# An antibody Fv against a putative Se/S carrier protein

How do you grip a surface where greasy side chains lie among lysines and arginines? Nonpolar groups are best buried, while charges need water or a partner. That was the problem posed by this site on a putative Se/S carrier protein-like domain-containing protein from Syntrophomonadaceae.

The target: MDKSLFRTNDYCLFTFGSTSHALKAEAHLKRIGANFITIPTLREISASCGLSIKMYCDNREAYYCSIKENNILVDGVYHVTKRGNKLELQKIEGK

The starting Fv: VH: EVQLVESGGGLVQPGRSLRLSCAASGFTFDDYTMHWVRQAPGKGLEWVSGILYDGSLKGYADSVKGRFTISRDNAKNSLYLQMNSLRAEDTALYYCAKDGWSHFSDTWGFDVWGQGTMVTVSS VL: DIQMTQSPSSVSASVGDRVTITCRATQGIRAVLAWYQQKPGKAPKLLIYAADFLQSGVPSRFSGSGSGTDFTLTISSLQPEDFATYYCQQFSVITSTFGGGTKVEIK

Backbone model:
Amino acid sequence: MDKSLFRTNDYCLFTFGSTSHALKAEAHLKRIGANFITIPTLREISASCGLSIKMYCDNREAYYCSIKENNILVDGVYHVTKRGNKLELQKIEGK
Amino acid sequence: EVQLVESGGGLVQPGRSLRLSCAASGFTFDDYTMHWVRQAPGKGLEWVSGILYDGSLKGYADSVKGRFTISRDNAKNSLYLQMNSLRAEDTALYYCAKDGWSHFSDTWGFDVWGQGTMVTVSS
Amino acid sequence: DIQMTQSPSSVSASVGDRVTITCRATQGIRAVLAWYQQKPGKAPKLLIYAADFLQSGVPSRFSGSGSGTDFTLTISSLQPEDFATYYCQQFSVITSTFGGGTKVEIK
């Protein structure tokens, strides 16, 4: 695992509508050797379960497709940028 | 100054209940996941339970599942552990611990601990 | 169901010695692993998080390494104040498991 992911200020998140889907996604991504971290859902993101998956954005398409093929529902995909004390969130539309 | 102060420990008979409290100060309590960790006399650390920053998700060690309930009151900056059906093997010093991760902090570890409150379960 | 096996259970060493403590998970973990120092009568103190990140205020003689199932804590030159018990810990967001501990004794 690339340890810089623990401290990166530019990343992507998957959010989930239920804990069940979040845990299934975690188990699946772990099984395929994905480079990810499970984190608490950011307070700035409303109406989601409390678990989210953090990854480098370059990987988001491949991981999203793999999760979808395994009947795991992703509620939202976000691009997160942290600049000083500011948090910028962009919800990624479509695929 | 960041502090965690546990209370509610004591001597109880097996089968009885206790409620532990942890008062937090010096940080934004509702940004952080909180945990209980116990240590039996002369023994190692055992994680007991954790609760997400907003209380929406809870975890328990197998040894306490079904008997202990973790909760938090973010308005009072307080963490709780309700311990039911206590057993002799629950005898330990119980620590309150703060997870260091938030969207402002990438410290993936328990970076603040209280001094603990002693629970003794004896007939 | 991840268990952590820590070795050795104790070690006796002299000031200036290099001490290595190992921690093994029963299955691969995502390097969400921390190391703690605990002195008698005191709460644990975080030394290392994410396997090899040094916590602020911790002396540089402490270092961590490893990935997958095998992790190490190294004290490059043991000091008198390093007498303590050391614990590894793996965790996810709200669950965790500690290793059994390693007691470091200084002659």
């Amino acid at each position: 695992m690339d340890k810089s992911l623990f401290r990166t200020n530019d990343y992507c998140l998957f959010t989930f509508g239920s804990t069940s889907h979040a845990l299934k996604a975690e188990a699946h991504l772990k099984r395929i050797g994905a480079n990810f971290i499970t984190i608490p859902t950011l307070r700035e993101i409303s109406a989601s379960c409390g678990l989210s998956i953090k990854m480098y954005c370059d990987n988001r398409e491949a991981y999203y497709c793999s999760i979808k093929e395994n009947n795991i529902l992703v509620d939202g995909v976000y691009h997160v940028t942290k600049r000083g004390n500011k948090l910028e969130l962009q919800k990624i539309e479509g695929k | 100054e960041v502090q965690l102060v546990e209370s509610g420990g004591g001597l109880v008979q097996p089968g009885r209940s206790l409620r532990l409290s942890c008062a937090a100060s010096g940080f934004t309590f509702d940004d952080y996941t909180m945990h209980w960790v116990r240590q039996a006399p002369g023994k190692g650390l055992e994680w007991v339970s954790g609760i997400l920053y907003d209380g929406s998700l809870k975890g328990y060690a197998d040894s306490v599942k079904g008997r202990f309930t973790i909760s938090r009151d973010n308005a009072k900056n307080s963490l709780y552990l309700q311990m039911n059906s206590l057993r002799a093997e629950d005898t330990a010093l119980y620590y309150c611990a703060k997870d260091g991760w938030s969207h402002f902090s990438d410290t993936w570890g328990f970076d603040v601990w209280g001094q603990g409150t002693m629970v003794t379960v004896s007939s | 169901d991840i268990q952590m096996t820590q070795s050795p259970s104790s070690v006796s060493a002299s000031v200036g010695d290099r001490v290595t403590i190992t921690c093994r998970a029963t299955q691969g973990i995502r390097a969400v692993l921390a190391w703690y120092q605990q002195k008698p009568g005191k709460a644990p103190k975080l030394l290392i998080y994410a396997a090899d990140f040094l916590q602020s205020g911790v002396p540089s003689r402490f270092s961590g390494s490893g990935s997958g199932t095998d992790f190490t804590l190294t004290i490059s030159s043991l000091q008198p104040e390093d007498f303590a018990t050391y614990y590894c810990q793996q965790f996810s967001v709200i669950t965790s498991t500690f290793g059994g501990g390693t007691k470091v004794e200084i002659k």

Every structure here was computed, and every verdict on binding is a prediction from a modeled interface, never a measurement. Numbering runs sequentially along each chain, without an antibody numbering scheme. Binder residues carry VH or VL; the others belong to the target. In each round, a script made substitutions in the incumbent, the best design so far.

## VH Trp101Ile

We began in CDR-H3, where VH Trp101 lay against Ile39 and Pro40. With isoleucine there, predicted affinity came out behind the incumbent's. The smaller side chain kept Pro40 but lost Ile39, suggesting that the broad indole was needed to cover both.

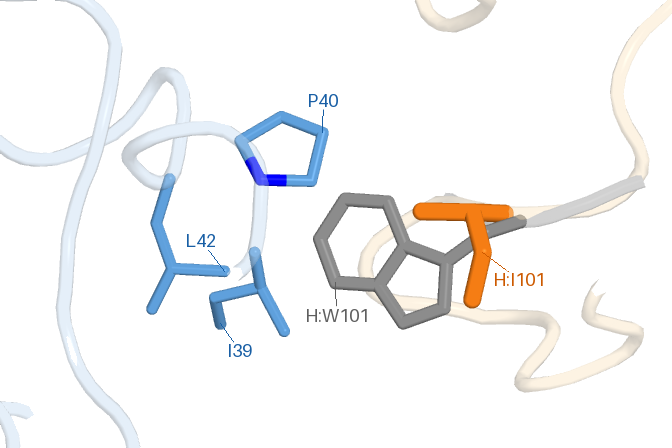
VH Trp101Ile beside Ile39, Pro40 and Leu42, with the old side chain gray, the new one orange and target residues blue. The close-ups each come from a single predicted structure, whose polar contacts are dashed; the text follows the consensus of the predictions, so the two can differ.

## VH Trp108Tyr

In the same loop, VH Trp108 touched Phe6, Ile37 and Ile39. Once tyrosine replaced it, the modeled hold on the target loosened. Only the Phe6 contact survived at this position, so a single ring was probably too small to span the hydrophobic patch.

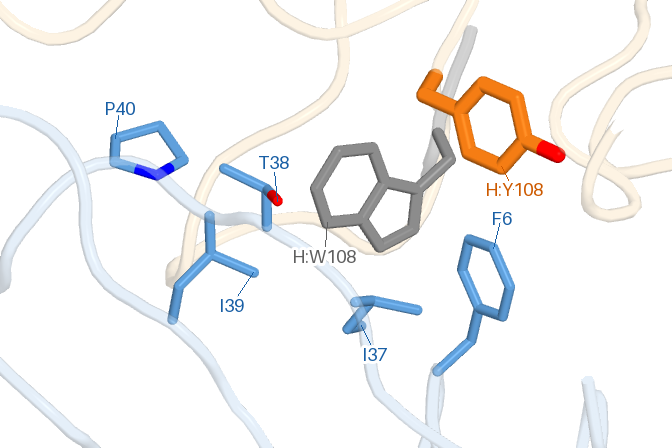
VH Trp108Tyr with Phe6, Ile37, Thr38, Ile39 and Pro40.

## VL Phe53Ile

VL Phe53, in CDR-L2, rested on Arg7. Isoleucine left the binder neither more nor less potent in the prediction, and the incumbent stayed. It too leaned on Arg7, so this contact apparently did not require an aromatic ring.

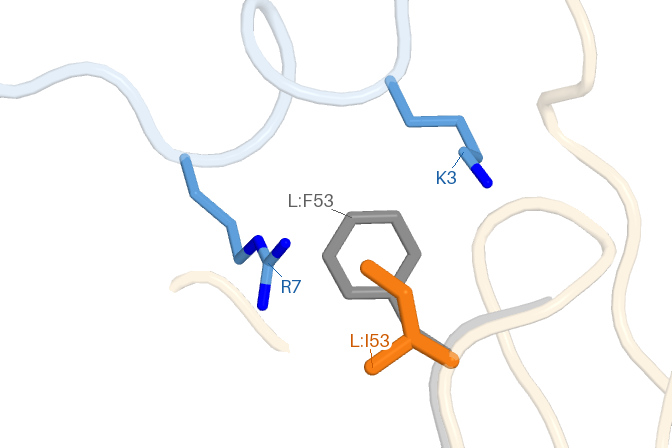
VL Phe53Ile near Lys3 and Arg7.

## VH Leu57Lys and VL Val93Ile

VH Leu57, in CDR-H2, met Leu51, while VL Val93, in CDR-L3, sat against Thr38, Ile39, Pro40 and Leu51. With both substitutions, predicted binding weakened sharply. The isoleucine kept valine's partners, but the lysine left Leu51 and only grazed Thr19 and Gly50. Trading a nonpolar contact for a charge was the likelier cost, though neither change was tested alone.

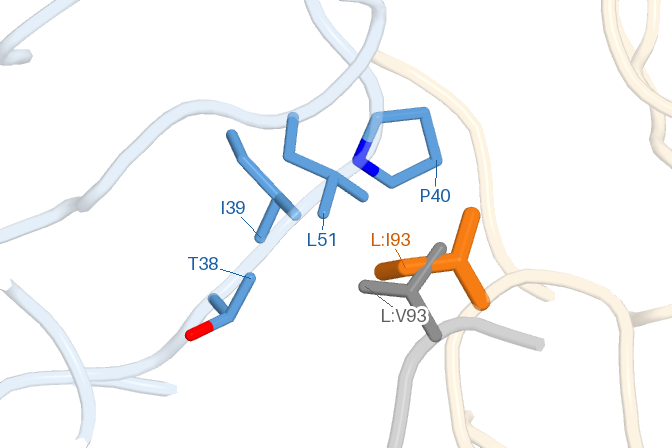
VL Val93Ile among Thr38, Ile39, Pro40 and Leu51.

## VL Val93Tyr

Next, that same valine alone became tyrosine. The variant's computed affinity fell behind the incumbent's. The ring reached Leu23 and Glu26 and kept Thr38 and Leu51, but gave up Ile39 and Pro40. Perhaps it was too long to settle where valine had.

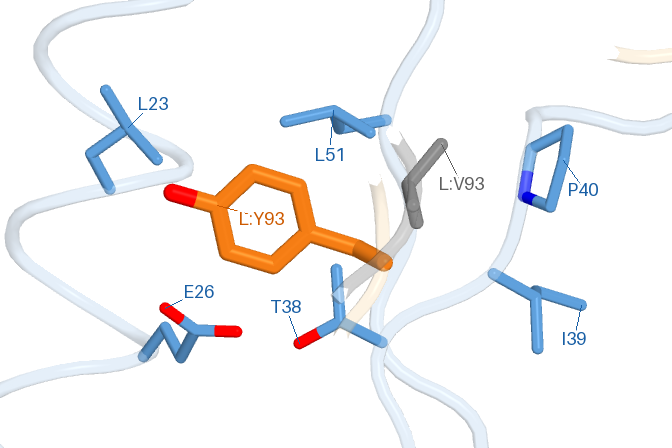
VL Val93Tyr with Leu23, Glu26, Thr38, Ile39, Pro40 and Leu51.

## VH Asp106Phe and VL Arg30Tyr

VH Asp106, in CDR-H3, lay against Arg7. VL Arg30, in CDR-L1, touched Met1 and hydrogen-bonded to the backbone of Ala34. With aromatics at both positions, the predicted hold loosened drastically. The model could not place the binder reliably, leaving no contacts to explain the loss or divide the blame.

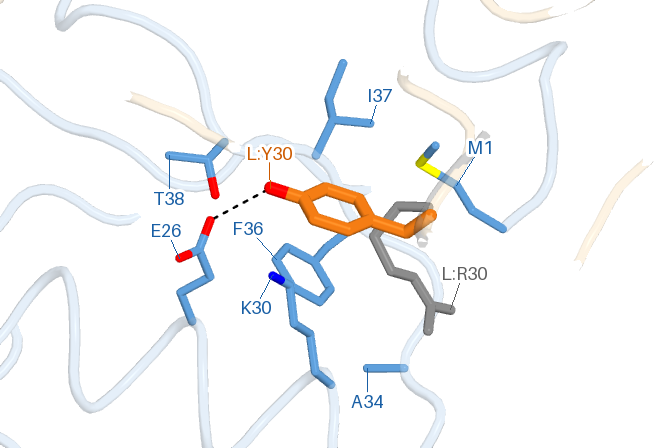
VL Arg30Tyr with Met1, Glu26, Lys30, Ala34, Phe36, Ile37 and Thr38.

## VH Asp106Lys

Here the aspartate beside Arg7 became lysine, with no other change. This rendered the binder far less potent in the prediction. Again no trustworthy pose emerged, but repulsion is a reasonable guess, since a positive charge had replaced a negative one next to an arginine.

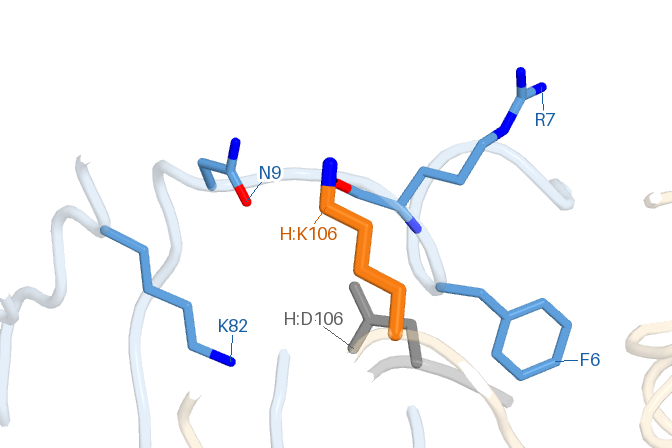
VH Asp106Lys with Phe6, Arg7, Asn9 and Lys82.

## VH Tyr53Glu and VL Ala31Asn

VH Tyr53, in CDR-H2, covered Pro40 and Arg43 and hydrogen-bonded to the Thr41 backbone. VL Ala31, in CDR-L1, touched Phe6. With the pair substituted, computed binding weakened greatly, and the pose was uncertain. Losing the tyrosine's ring could have been costly, but the asparagine may have contributed too.

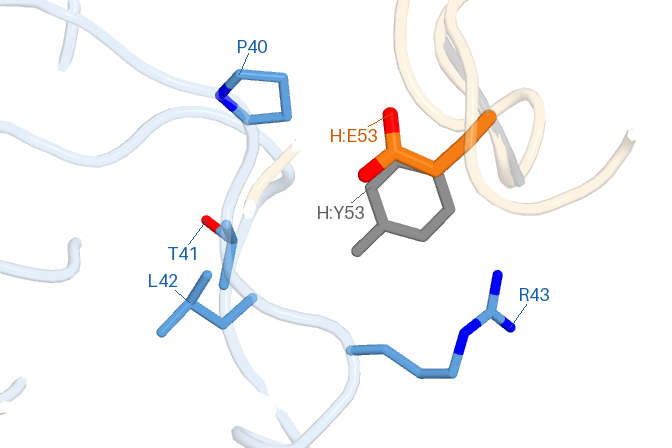
VH Tyr53Glu, with the variant laid onto the earlier design's pose, near Pro40, Thr41, Leu42 and Arg43.

## VL Val32Leu

VL Val32, also in CDR-L1, was another neighbor of Phe6. The leucine variant came out ahead in predicted affinity and became the incumbent. Leucine stayed on Phe6, while VL Phe53 gained that ring as a partner, VL Ala31 reached Lys3, and VH His103 met Leu42. The extra carbon probably made for a snugger fit around Phe6.

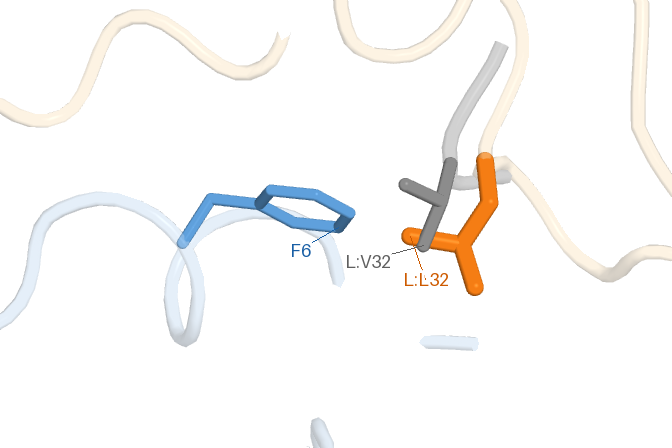
VL Val32Leu beside Phe6.

## VH Leu57Tyr and VH His103Arg

In the new incumbent, VH Leu57 touched Leu51, and VH His103, in CDR-H3, touched Leu42 and Leu87. With both replaced, the modeled hold tightened, and the pair was carried forward.

The tyrosine kept Leu51, which lysine had lost, and added Thr19. The arginine kept Leu87 and formed a salt bridge with Glu44, although it also pressed against the like-charged Arg43. Broader packing, the new ion pair or both could explain the gain.

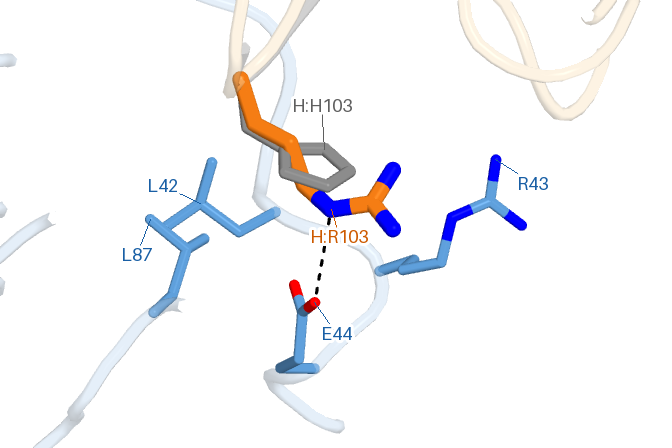
VH His103Arg with Leu42, Arg43, Glu44 and Leu87.

## VH Phe104Met and VH Asp106Asn

By now, VH Phe104 lay against Lys82, Asn85, Lys86 and Leu87, and VH Asp106 both touched Arg7 and formed a salt bridge with Lys82. The double substitution left predicted potency about the same and was not kept.

Methionine found no stable partner. Asparagine lost the salt bridge, but hydrogen-bonded to the Phe6 backbone and touched Phe6 and Ile37. Gains may have offset losses; in this pairing, at least, VH 106 did not need a negative charge.

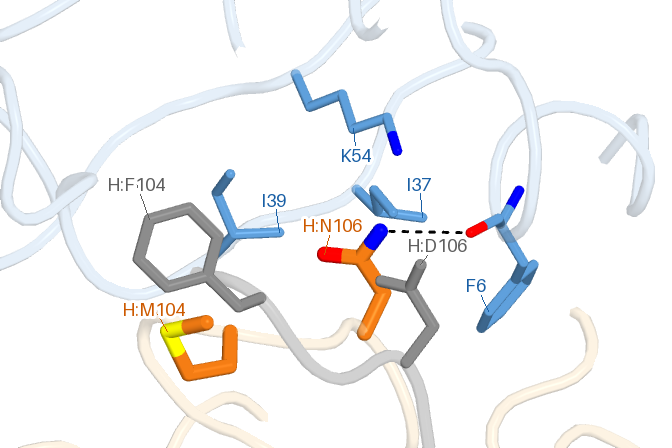
VH Asp106Asn and VH Phe104Met, with the old binder laid onto the new pose, and Phe6, Ile37, Ile39 and Lys54.

## VL Ala31Met

VL Ala31 was in contact with Lys3 and Phe6. With methionine, predicted binding held steady, so alanine stayed. The longer chain kept both partners and reached Met1, but touching a chain terminus, often a mobile spot, apparently bought little.

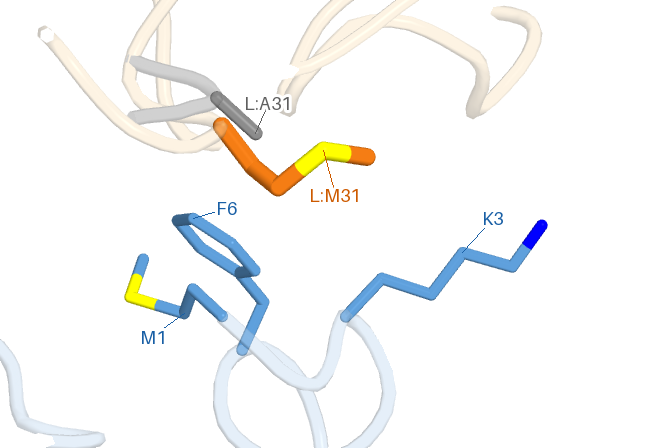
VL Ala31Met with Met1, Lys3 and Phe6.

## VL Ala31Asp

The same alanine, against Lys3 and Phe6, then became aspartate. Computed affinity came out ahead, making this the incumbent. Aspartate kept both contacts and added a salt bridge to Lys3. Nearby, VL Ile94 gained Leu23 and Glu26, while VL Val93 lost Leu51. Since methionine had made little difference, charge pairing probably mattered more than size.

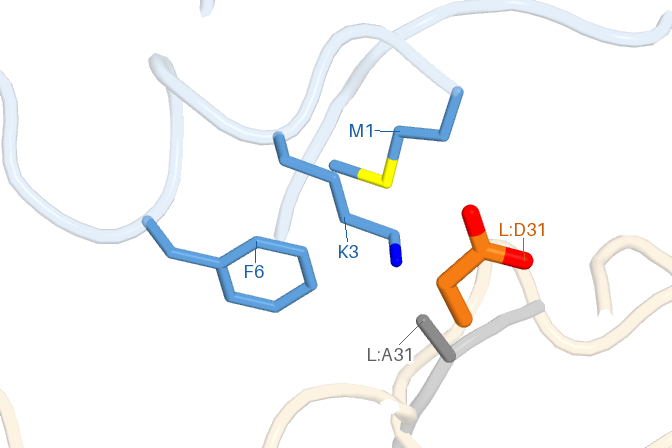
VL Ala31Asp with Met1, Lys3 and Phe6.

## VH Arg103Glu and VH Asp106Lys

This round reversed the charges of VH Arg103, paired with Glu44, and VH Asp106, paired with Lys82. With both reversals, the predicted hold loosened severely. Both salt bridges disappeared. The glutamate found Lys54 and hydrogen-bonded to Tyr11, but the lysine sat close to Lys54 and Lys82. That suggested repulsion and fitted its earlier showing alone, leaving the glutamate's share unclear.

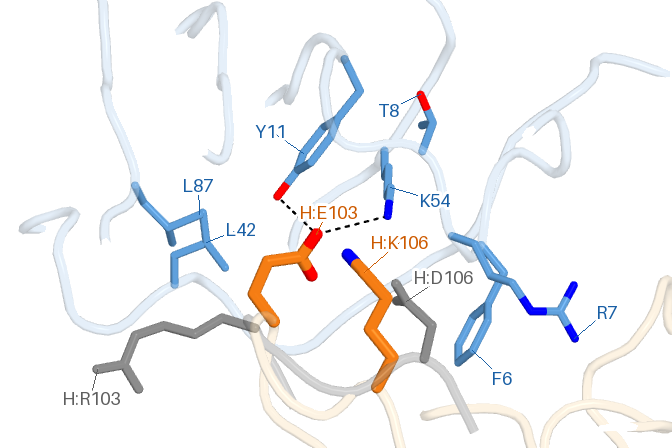
VH Arg103Glu and VH Asp106Lys with Phe6, Arg7, Thr8, Tyr11, Leu42, Lys54 and Leu87.

## VH Asp31Leu and VL Phe53Trp

VH Asp31, in CDR-H1, formed a salt bridge with Arg43, and VL Phe53 rested on Phe6 and Arg7. Together, the substitutions rendered the binder far less potent in the model. Tryptophan kept both partners, whereas leucine only brushed Arg43, and VH Asp106 lost its bridge to Lys82. The missing ion pairs were the likelier cause, though the bulkier ring could not be cleared.

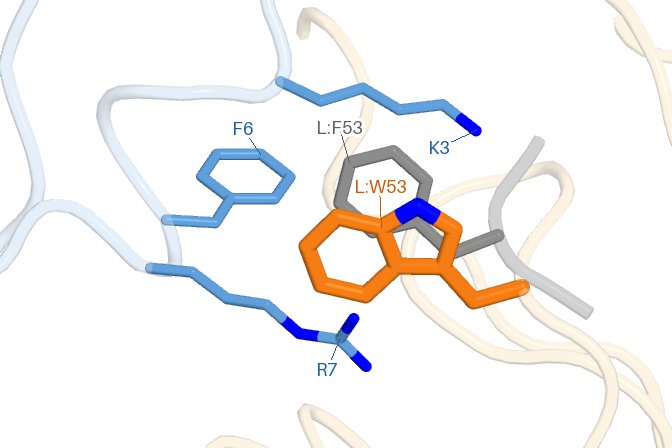
VL Phe53Trp with Lys3, Phe6 and Arg7.

## The resulting design

The best design overall carried VH Leu57Tyr, VH His103Arg, VL Ala31Asp and VL Val32Leu. It was predicted to bind far better than the start, with a confidently modeled interface.

Its sequence: VH: EVQLVESGGGLVQPGRSLRLSCAASGFTFDDYTMHWVRQAPGKGLEWVSGILYDGSYKGYADSVKGRFTISRDNAKNSLYLQMNSLRAEDTALYYCAKDGWSRFSDTWGFDVWGQGTMVTVSS VL: DIQMTQSPSSVSASVGDRVTITCRATQGIRDLLAWYQQKPGKAPKLLIYAADFLQSGVPSRFSGSGSGTDFTLTISSLQPEDFATYYCQQFSVITSTFGGGTKVEIK

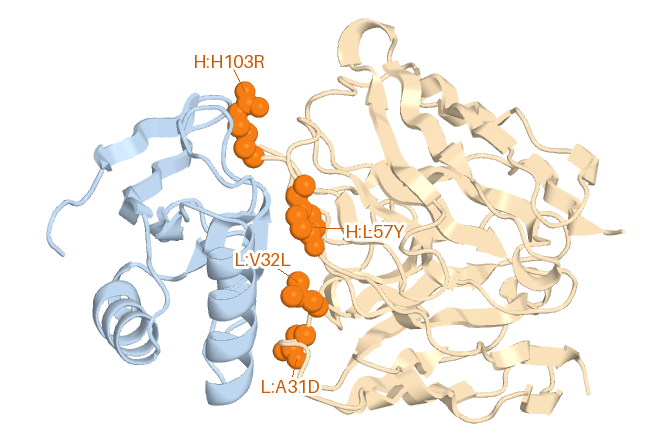
The whole final complex, with the target pale blue, the binder pale orange and side chains that differ from the start as orange spheres.

## What this target wants

The predictions favored broad nonpolar cover over Phe6, Ile37, Ile39 and Pro40: tryptophans at VH 101 and VH 108, and leucine at VL 32. Tyrosine at VH 53 also covered Pro40, though it was never changed alone. VL 93 did better with valine than tyrosine, while VL 53 accepted either phenylalanine or isoleucine.

Around that patch, they favored matched charges: aspartate at VL 31 for Lys3 and, on less direct evidence, at VH 31 for Arg43. Tyrosine at VH 57, against Thr19 and Leu51, and arginine at VH 103, facing Glu44, were favored as a pair. VH 106 suited aspartate, or asparagine alongside VH Met104.

Above all, the predictions argued against shrinking either tryptophan and against placing lysine at VH 106, among the target's own positive charges.